User: The target is a helix-turn-helix domain-containing protein from an unclassified Microbacterium.

Target sequence: MPSRVLALVAEQLRAFRNAGGFSQEEMAEKIDCSIPTYRCLEQATPDPTHIPDPKLSTLMRVLHTLDLDEALLDALKGIDSTERPLDGEAG

Starting nanobody, numbered sequentially along the chain: QVQLVESGGGLVQAGGSLRLSCAASGFTFSILRMYWYRQAPGKEREWVAAIIVVTGITRYADSVKGRFTISRDNAKNTVYLQMNSLKPEDTAVYYCNVEDFIGRGGTENYWGQGTQVTVSA

A model of the two together, with the target as the first chain:
């Protein structure tokens, strides 16, 4: 699971960088990490034996840059709604 | 430094259309996102639409989906909001907002002065 998530993030990072014409160095500056850390994030695969381990803050900046943080927030709100129906079950 | 100039507001009858423009200048870094927000009298400012400049991906508030379209012209560094099928509840001051990379993982948001849109019944 974590390797599959980070592999999908890596795909989005590559697409973003290619669309913007940025170097890996420029991307590392945008998300405030080392160039080796950026490369690790961009090259992540679904292989569960090789999972990148960035700082949480780095990952959050990646998600914000890729516009994925709103989707994450919406998903977290949905878990609460679907797992514990409140009064007025209809909603 | 960073300057945002909105235009295109005005008075229009319900069912009508307007196109808002926001021209952005003075940036020294890549722009990440451009947004439209609006604020009706007595209400909090609310998000309307966003465009991810690098990818062209757009997002809309539910209240405007299917009626409003955000777009951009990279050559002029300009974002547009095409507003169709306008309703009186769309009456508000519309603000352009630009999220700019400022280096070292940071971004900063800049606001325009706003343009008034009034939709009469």
């Amino acid at each position: 699971m974590p390797s599959r998530v980070l592999a999908l993030v890596a795909e989005q990072l590559r697409a973003f960088r290619n669309a913007g014409g940025f170097s890996q160095e420029e991307m590392a500056e945008k998300i405030d990490c080392s160039i080796p850390t950026y490369r690790c994030l961009e090259q992540a695969t679904p292989d569960p034996t090789h999972i990148p381990d960035p700082k949480l803050s780095t990952l959050m900046r990646v998600l914000h840059t890729l516009d994925l943080d709103e989707a994450l927030l919406d998903a977290l709100k949905g878990i609460d709604s679907t797992e514990r129906p409140l009064d007025g079950e209809a909603g | 430094q960073v300057q945002l100039v909105e235009s295109g507001g005005g008075l229009v009858q319900a069912g009508g259309s307007l196109r808002l423009s926001c021209a952005a200048s003075g940036f020294t870094f890549s722009i990440l996102r451009m947004y439209w927000y609006r604020q009706a009298p007595g209400k909090e400012r609310e998000w309307v639409a966003a465009i991810i400049v690098v990818t062209g991906i757009t997002r809309y508030a539910d209240s405007v989906k299917g009626r409003f379209t955000i777009s951009r012209d990279n050559a002029k560094n300009t974002v547009y909001l095409q507003m169709n099928s306008l309703k009186p509840e769309d009456t508000a001051v519309y603000y352009c907002n630009v999220e700019d990379f400022i280096g070292r993982g940071g971004t900063e948001n800049y606001w325009g002065q706003g343009t008034q849109v009034t939709v009469s019944a």

Reply: All structures and binding effects described here are predictions, not measurements.

User: What happens with p.Ile52Ser, p.Val54Ile and p.Thr55Ser in the nanobody's CDR2, plus p.Asp100Thr in CDR3?

Reply: This variant is predicted to weaken binding. In the parent sequence, Ile52 rests against target Asp67, Val54 against target Phe16, Ala19 and Phe22, and Thr55 against target Phe16, while Asp100 has no steady partner. The smaller serines may give up packing, but the variant has no reliable pose to confirm this.

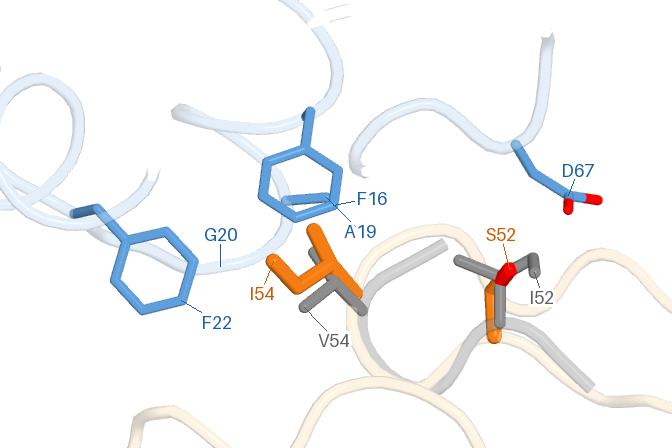
Substitutions p.Val54Ile and p.Ile52Ser overlaid on the parent pose, with old side chains gray, new ones orange and target residues, including Phe16, Phe22 and Asp67, blue. The close-ups each come from a single predicted structure, whose polar contacts are dashed; the description keeps to bonds found in a majority of the models.

User: What about p.Val54Tyr with p.Phe101Tyr?

Reply: The pair comes out behind in the prediction, and its placement is uncertain. Tyrosine may be too bulky for the hydrophobic patch that binder Val54 occupies. The other substitution adds a hydroxyl to the CDR3 ring lying against target Lys30, so either could be responsible.

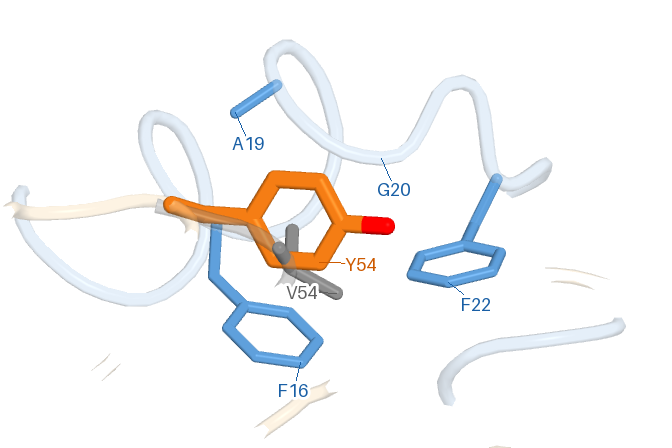
Substitution p.Val54Tyr beside target Phe16, Ala19 and Phe22.

User: And p.Val54Leu with p.Phe101Asp?

Reply: These are predicted to impair binding. Leucine stays hydrophobic but branches farther from the backbone than valine. Aspartate could in principle pair with target Lys30, yet it removes the ring that packed there. No dependable pose shows what either does.

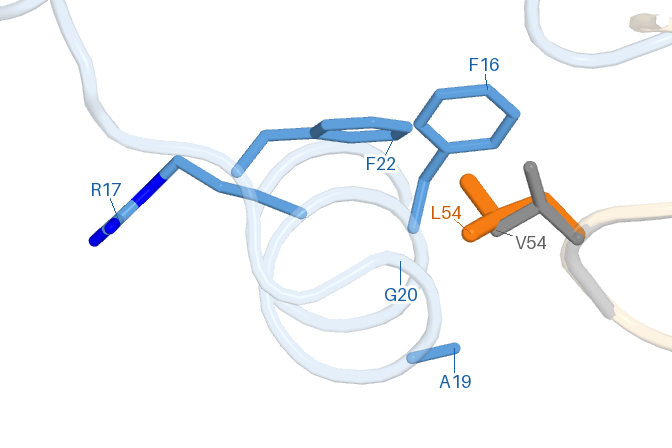
Substitution p.Val54Leu overlaid on the parent pose near target Phe16, Arg17, Ala19 and Phe22.

User: How do p.Arg59Leu, p.Phe101Val, p.Gly103Thr and p.Gly106Lys fare?

Reply: The variant is less likely to bind, by the model, which cannot place it securely. Leucine cannot keep binder Arg59's salt bridge to target Asp67, and valine offers target Lys30 less surface. The two CDR3 glycines only graze target Glu29 and Lys30, respectively, but replacing them may restrict the loop.

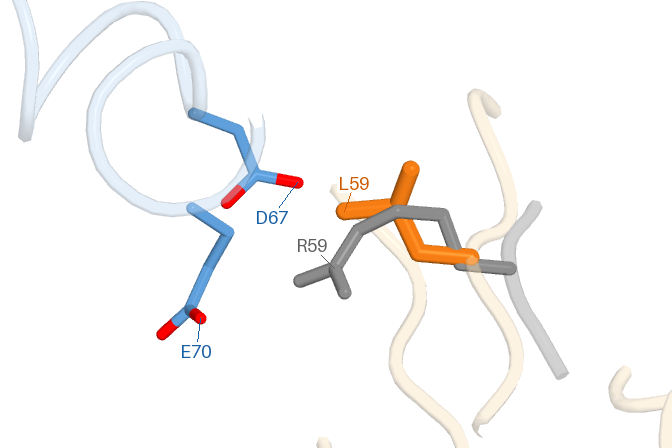
Substitution p.Arg59Leu with target Asp67 and Glu70.

User: What do p.Ile52Pro and p.Arg59Ser do?

Reply: They are predicted to be damaging. Both original CDR2 residues lean on target Asp67, and the arginine also balances its charge. The new contacts are unresolved, but serine removes that charge pairing and proline may distort the loop.

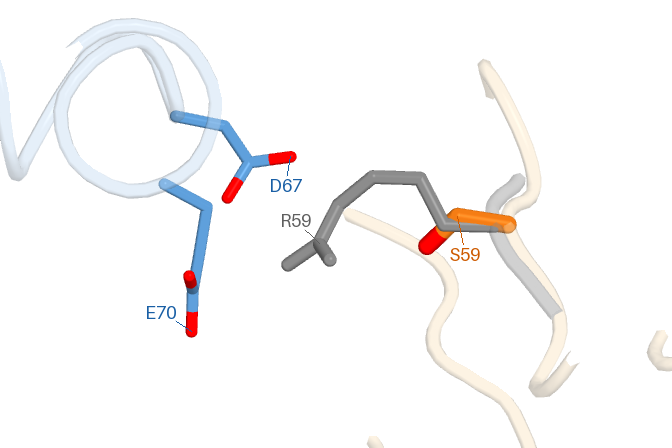
Substitution p.Arg59Ser overlaid on the parent pose near target Asp67 and Glu70.

User: What about p.Leu32Ser in CDR1 with p.Phe101Leu?

Reply: Predicted binding weakens. Binder Leu32 sits against target Phe16 and Thr65, and binder Phe101 against target Lys30. Both replacements reduce nonpolar surface, a plausible cost, although no trustworthy arrangement emerges.

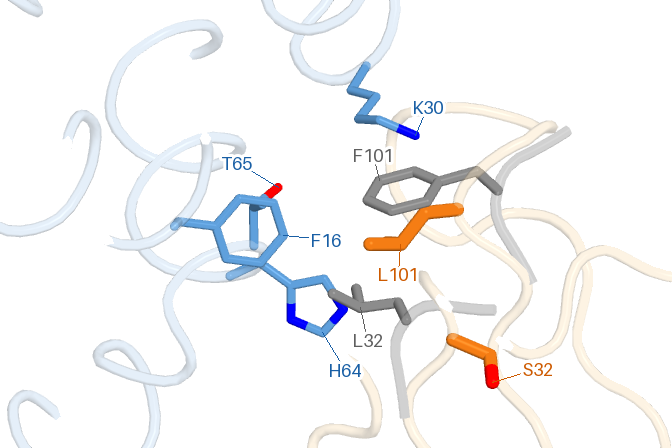
Substitutions p.Phe101Leu and p.Leu32Ser overlaid on the parent pose near target Phe16, Lys30 and Thr65.

User: And p.Gly103Asp with p.Arg104Leu?

Reply: This variant falls behind in the prediction, with no settled pose. Both original CDR3 residues merely brush target Glu29, and the arginine also skims target Asp32. Such light contacts explain little, though a more negative loop may be repelled by these acidic residues.

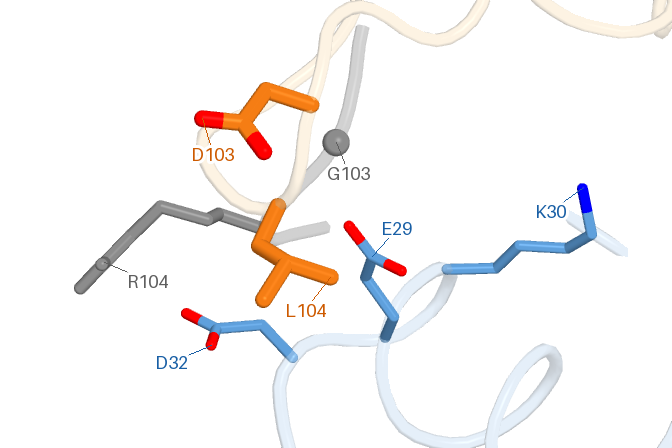
Substitutions p.Arg104Leu and p.Gly103Asp overlaid on the parent pose near target Glu29, Lys30 and Asp32.

User: What follows from p.Ser30Pro and p.Val54Pro?

Reply: Together they are predicted to impair binding. Binder Ser30 lightly touches target Lys30, while Val54 sits in the target's hydrophobic patch. Proline restricts the backbone and could reshape either loop, but the variant's geometry is too uncertain to tell.

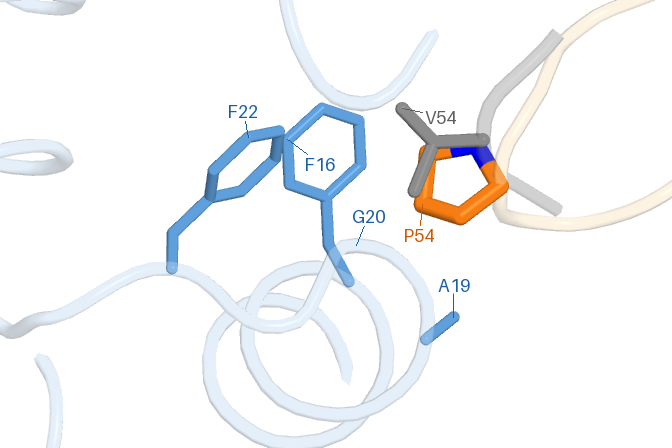
Substitution p.Val54Pro overlaid on the parent pose near target Phe16, Ala19 and Phe22.

User: How about p.Arg104Trp with p.Gly105Ala?

Reply: Binding becomes less likely, by the model. Binder Gly105 makes a backbone-to-backbone hydrogen bond with target Glu29. An added methyl group, or the bulky tryptophan next door, might disturb that alignment, though the variant cannot be positioned reliably.

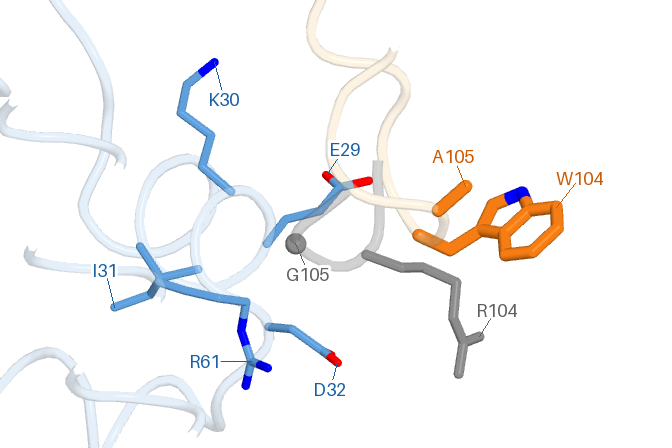
Substitutions p.Gly105Ala and p.Arg104Trp overlaid on the parent pose near target Glu29, Lys30 and Asp32.

User: What is the effect of p.Val54Tyr, p.Glu99Thr, p.Phe101Gln and p.Gly103Phe?

Reply: The combination is predicted to be damaging and yields no convincing pose. Binder Glu99 packs against and hydrogen bonds to target His64, which the shorter threonine may not reach. Packing at the hydrophobic patch and at target Lys30 could also suffer, so no single cause stands out.

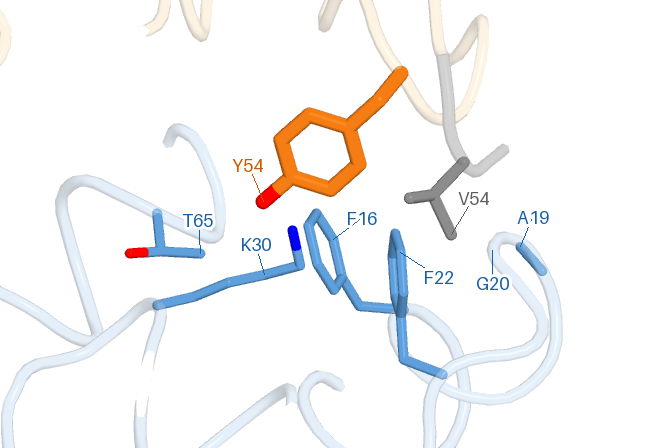
Substitution p.Val54Tyr among target Phe16, Phe22, Lys30 and Thr65.

User: And p.Leu32Val, p.Arg33Lys, p.Glu99Arg and p.Arg104Lys?

Reply: These are predicted to weaken binding. Binder Arg33, in CDR1, hydrogen bonds to the backbone and side chain of target His64 and forms a salt bridge with target Asp67. Lysine keeps the charge but may not reproduce that network, while p.Glu99Arg reverses a charge beside the same histidine. The resulting contacts are unclear.

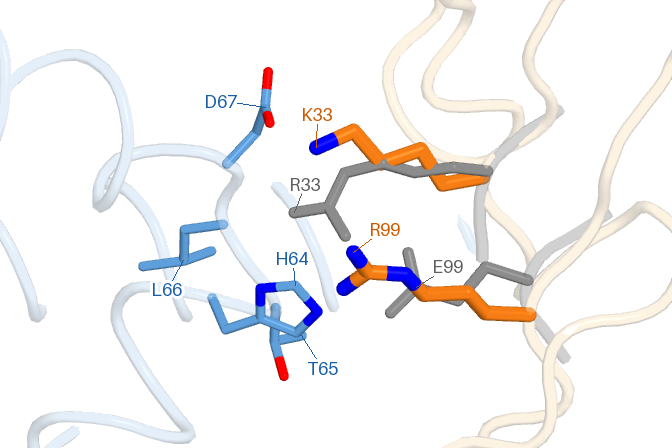
Substitutions p.Arg33Lys and p.Glu99Arg overlaid on the parent pose near target His64, Thr65 and Asp67.

User: What about p.Val54Ile, p.Phe101Leu, p.Gly103Gln and p.Gly105Ala?

Reply: The variant comes out behind in the prediction, so the starting design remains the parent sequence. CDR3 loses its ring against target Lys30 and two flexible glycines near target Glu29. Without a credible pose, those effects cannot be separated from that of enlarging binder residue 54.

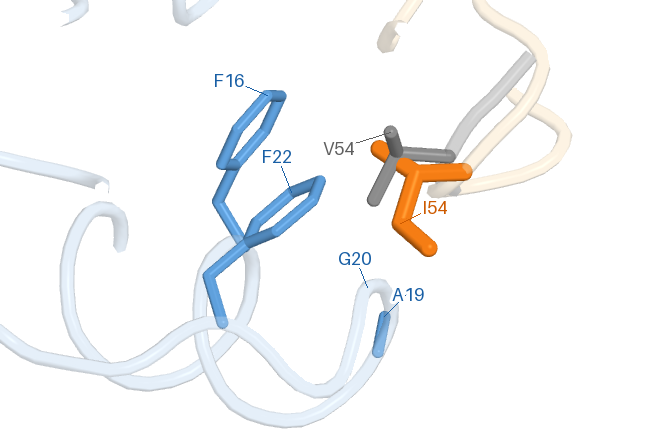
Substitution p.Val54Ile overlaid on the parent pose near target Phe16, Ala19 and Phe22.

User: How do p.Ser30Asn and p.Ile52Asn fare?

Reply: They are predicted to strengthen binding greatly, and this variant becomes the parent sequence. Where serine only grazed target Lys30, Asn30 hydrogen bonds to it and packs against target Phe22. Binder Asn52 keeps isoleucine's contact with target Asp67 and adds hydrogen bonds to that residue and to the backbone of target Thr65. Binder Ile57 also gains packing against Asp67, while binder Arg33 loses it.

An amide plausibly suits this polar spot better than a hydrocarbon, since it can donate hydrogen bonds to carboxylate and backbone oxygens. The substitutions arrive together, however, so neither earns the credit alone.

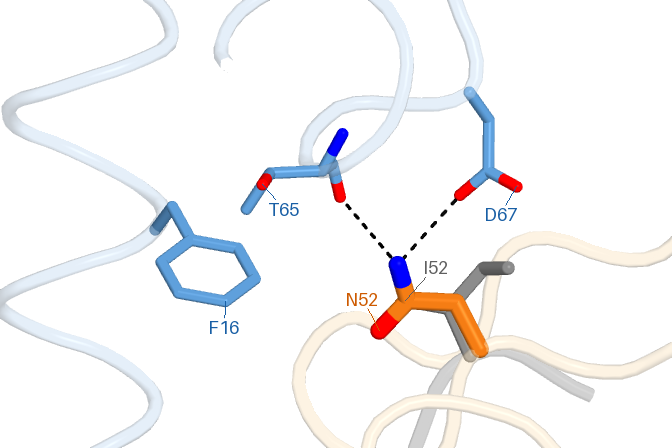
Substitution p.Ile52Asn with target Phe16, Thr65 and Asp67.

User: What happens with p.Asn52Tyr and p.Val54Ile?

Reply: The variant is far less likely to bind, by the model, and has no clear placement. A large ring probably cannot reproduce binder Asn52's hydrogen bonds to target Thr65 and Asp67. The isoleucine is a milder change at the hydrophobic patch, though its share is unknown.

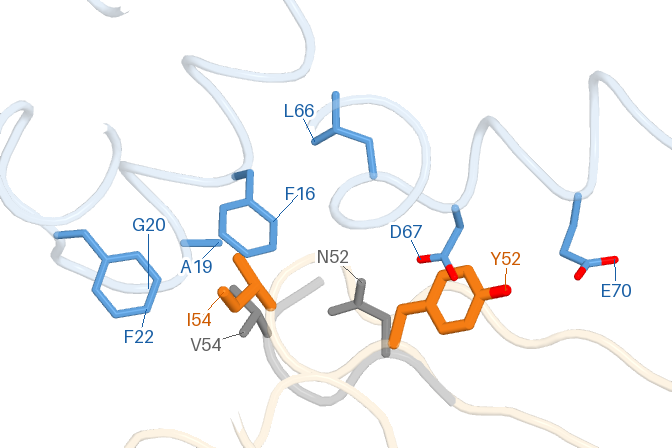
Substitutions p.Val54Ile and p.Asn52Tyr overlaid on the parent pose near target Phe16, Phe22, Asp67 and Glu70.

User: And p.Asn30Ser, p.Asn52Ser, p.Thr55Ser and p.Asp100Val?

Reply: These are predicted to impair binding severely. The pose is unreliable, but serines may be too short to replace the asparagines' bonds to target Lys30, Thr65 and Asp67. Binder residue 55 also loses a methyl group beside target Phe16, whereas Asp100 has no steady contact to lose.

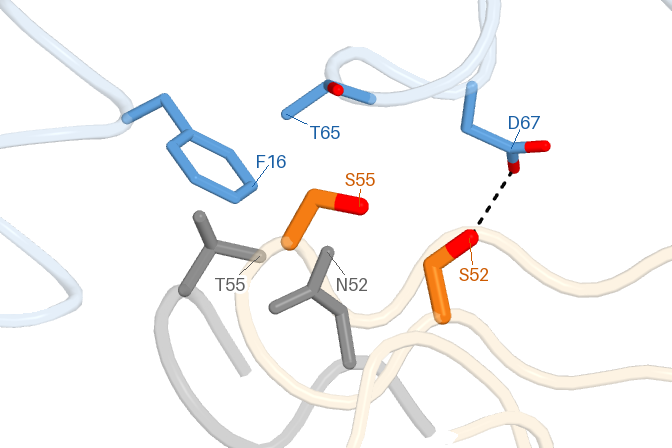
Substitutions p.Asn52Ser and p.Thr55Ser beside target Phe16, Thr65 and Asp67.

User: What about p.Thr28Ile, p.Val54Ile, p.Asp100Val and p.Phe101Trp?

Reply: This set is predicted to be advantageous, and all four substitutions join the parent sequence. Binder Ile54 meets target Phe16, Ala19 and Phe22 as valine did, with an extra carbon. Binder Trp101 keeps the contact with target Lys30 and also reaches target Phe16. Binder residues 28, in CDR1, and 100 have no steady target contact before or after, and binder Ile57 stops packing against target Asp67.

Fuller coverage of the hydrophobic patch is a reasonable explanation, but no substitution is isolated, and Ile54 and Val100 also occur in variants that fall behind.

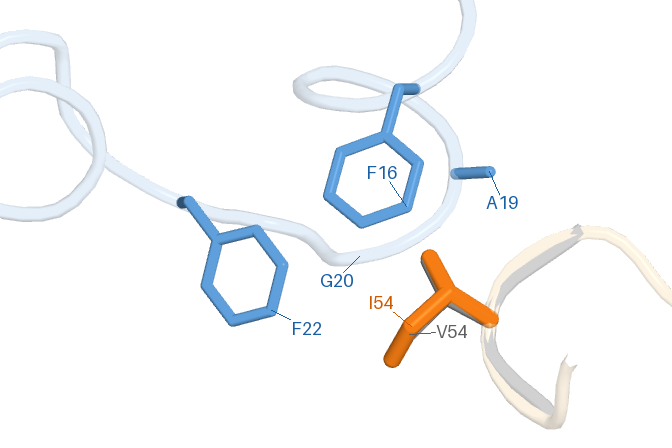
Substitution p.Val54Ile with target Phe16, Ala19 and Phe22.

User: What do p.Asn52Gly, p.Ile54Leu, p.Trp101Phe and p.Gly105Tyr do?

Reply: They come out far behind in the prediction, leaving the pose undetermined. Glycine removes the amide that bonds to target Thr65 and Asp67, while leucine and phenylalanine may cover target Phe16 less well. Tyrosine could also crowd the backbone bond to target Glu29.

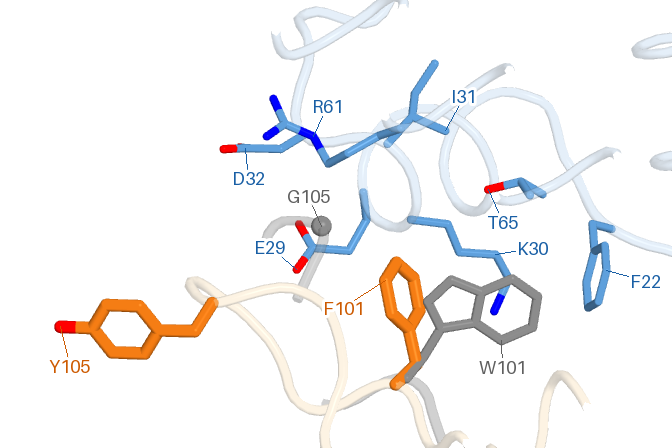
Substitutions p.Trp101Phe and p.Gly105Tyr overlaid on the parent pose near target Glu29, Lys30 and Arg61.

User: How about p.Asn52Ser with p.Thr55Ser?

Reply: The pair is predicted to weaken binding. Binder Ser52 loses the hydrogen bonds to target Thr65 and Asp67 and only brushes target Phe16. Binder Ser55 trades packing against Phe16 for a glancing contact with target Ala19. Binder Arg33 and Arg59 gain packing against Asp67, but Arg33 loses its bond to the side chain of target His64. The serines appear too small to maintain this part of the interface.

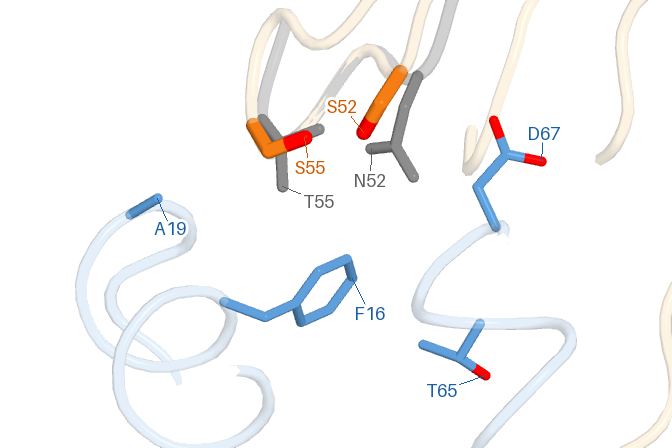
Substitutions p.Asn52Ser and p.Thr55Ser with target Phe16, Ala19, Thr65 and Asp67.

User: And p.Arg33Asn with p.Asn52Phe?

Reply: This variant is predicted to be highly damaging. In the parent sequence, Arg33 bonds to target His64, Thr65 and Asp67, and Asn52 to the latter two. No firm pose emerges, but asparagine lacks arginine's reach and charge, and phenylalanine's ring cannot replace an amide, so that polar network probably breaks.

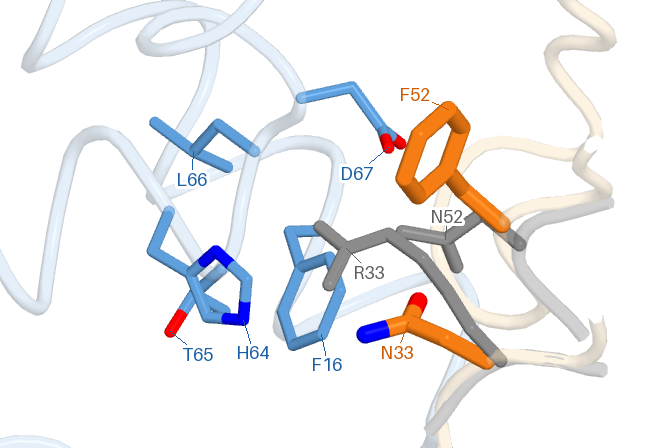
Substitutions p.Asn52Phe and p.Arg33Asn overlaid on the parent pose near target His64, Thr65 and Asp67.

User: Which design is best overall?

Reply: The one carrying p.Thr28Ile, p.Ser30Asn, p.Ile52Asn, p.Val54Ile, p.Asp100Val and p.Phe101Trp comes out far ahead of the start in the prediction, with a confidently modelled interface.

Its sequence: QVQLVESGGGLVQAGGSLRLSCAASGFIFNILRMYWYRQAPGKEREWVAAINVITGITRYADSVKGRFTISRDNAKNTVYLQMNSLKPEDTAVYYCNVEVWIGRGGTENYWGQGTQVTVSA

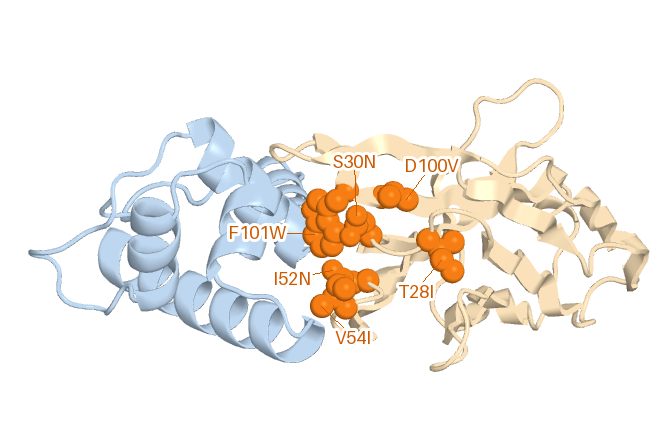
The whole final complex, with the target pale blue, the binder pale orange and side chains that differ from the start as orange spheres.

User: What does this target want from a binder?

Reply: The predictions favor hydrophobic cover around target Phe16, Ala19 and Phe22, supplied by binder Leu32, Ile54, Thr55 and Trp101, whose large ring also meets target Lys30. Beside that patch, they favor polar partners for target His64, Thr65 and Asp67: a long, positive Arg33, the compact amide of Asn52, and Glu99 at the histidine. Binder Asn30 accompanies the largest predicted gain, although its contacts are not among the final design's main ones. At the edges, binder Arg59 rests against target Glu70, and the backbones of binder Arg104 and Gly105 bond to target Glu29.

The predictions disfavor variants with tiny, aromatic or proline residues at binder position 52, tyrosine, leucine or proline at 54, serine at 32 or 55, nonaromatic residues at 101, or replacements for Arg33, Arg59, Glu99 and residues 103 to 106. Every variant combines substitutions, so these preferences are inferred from groups of changes.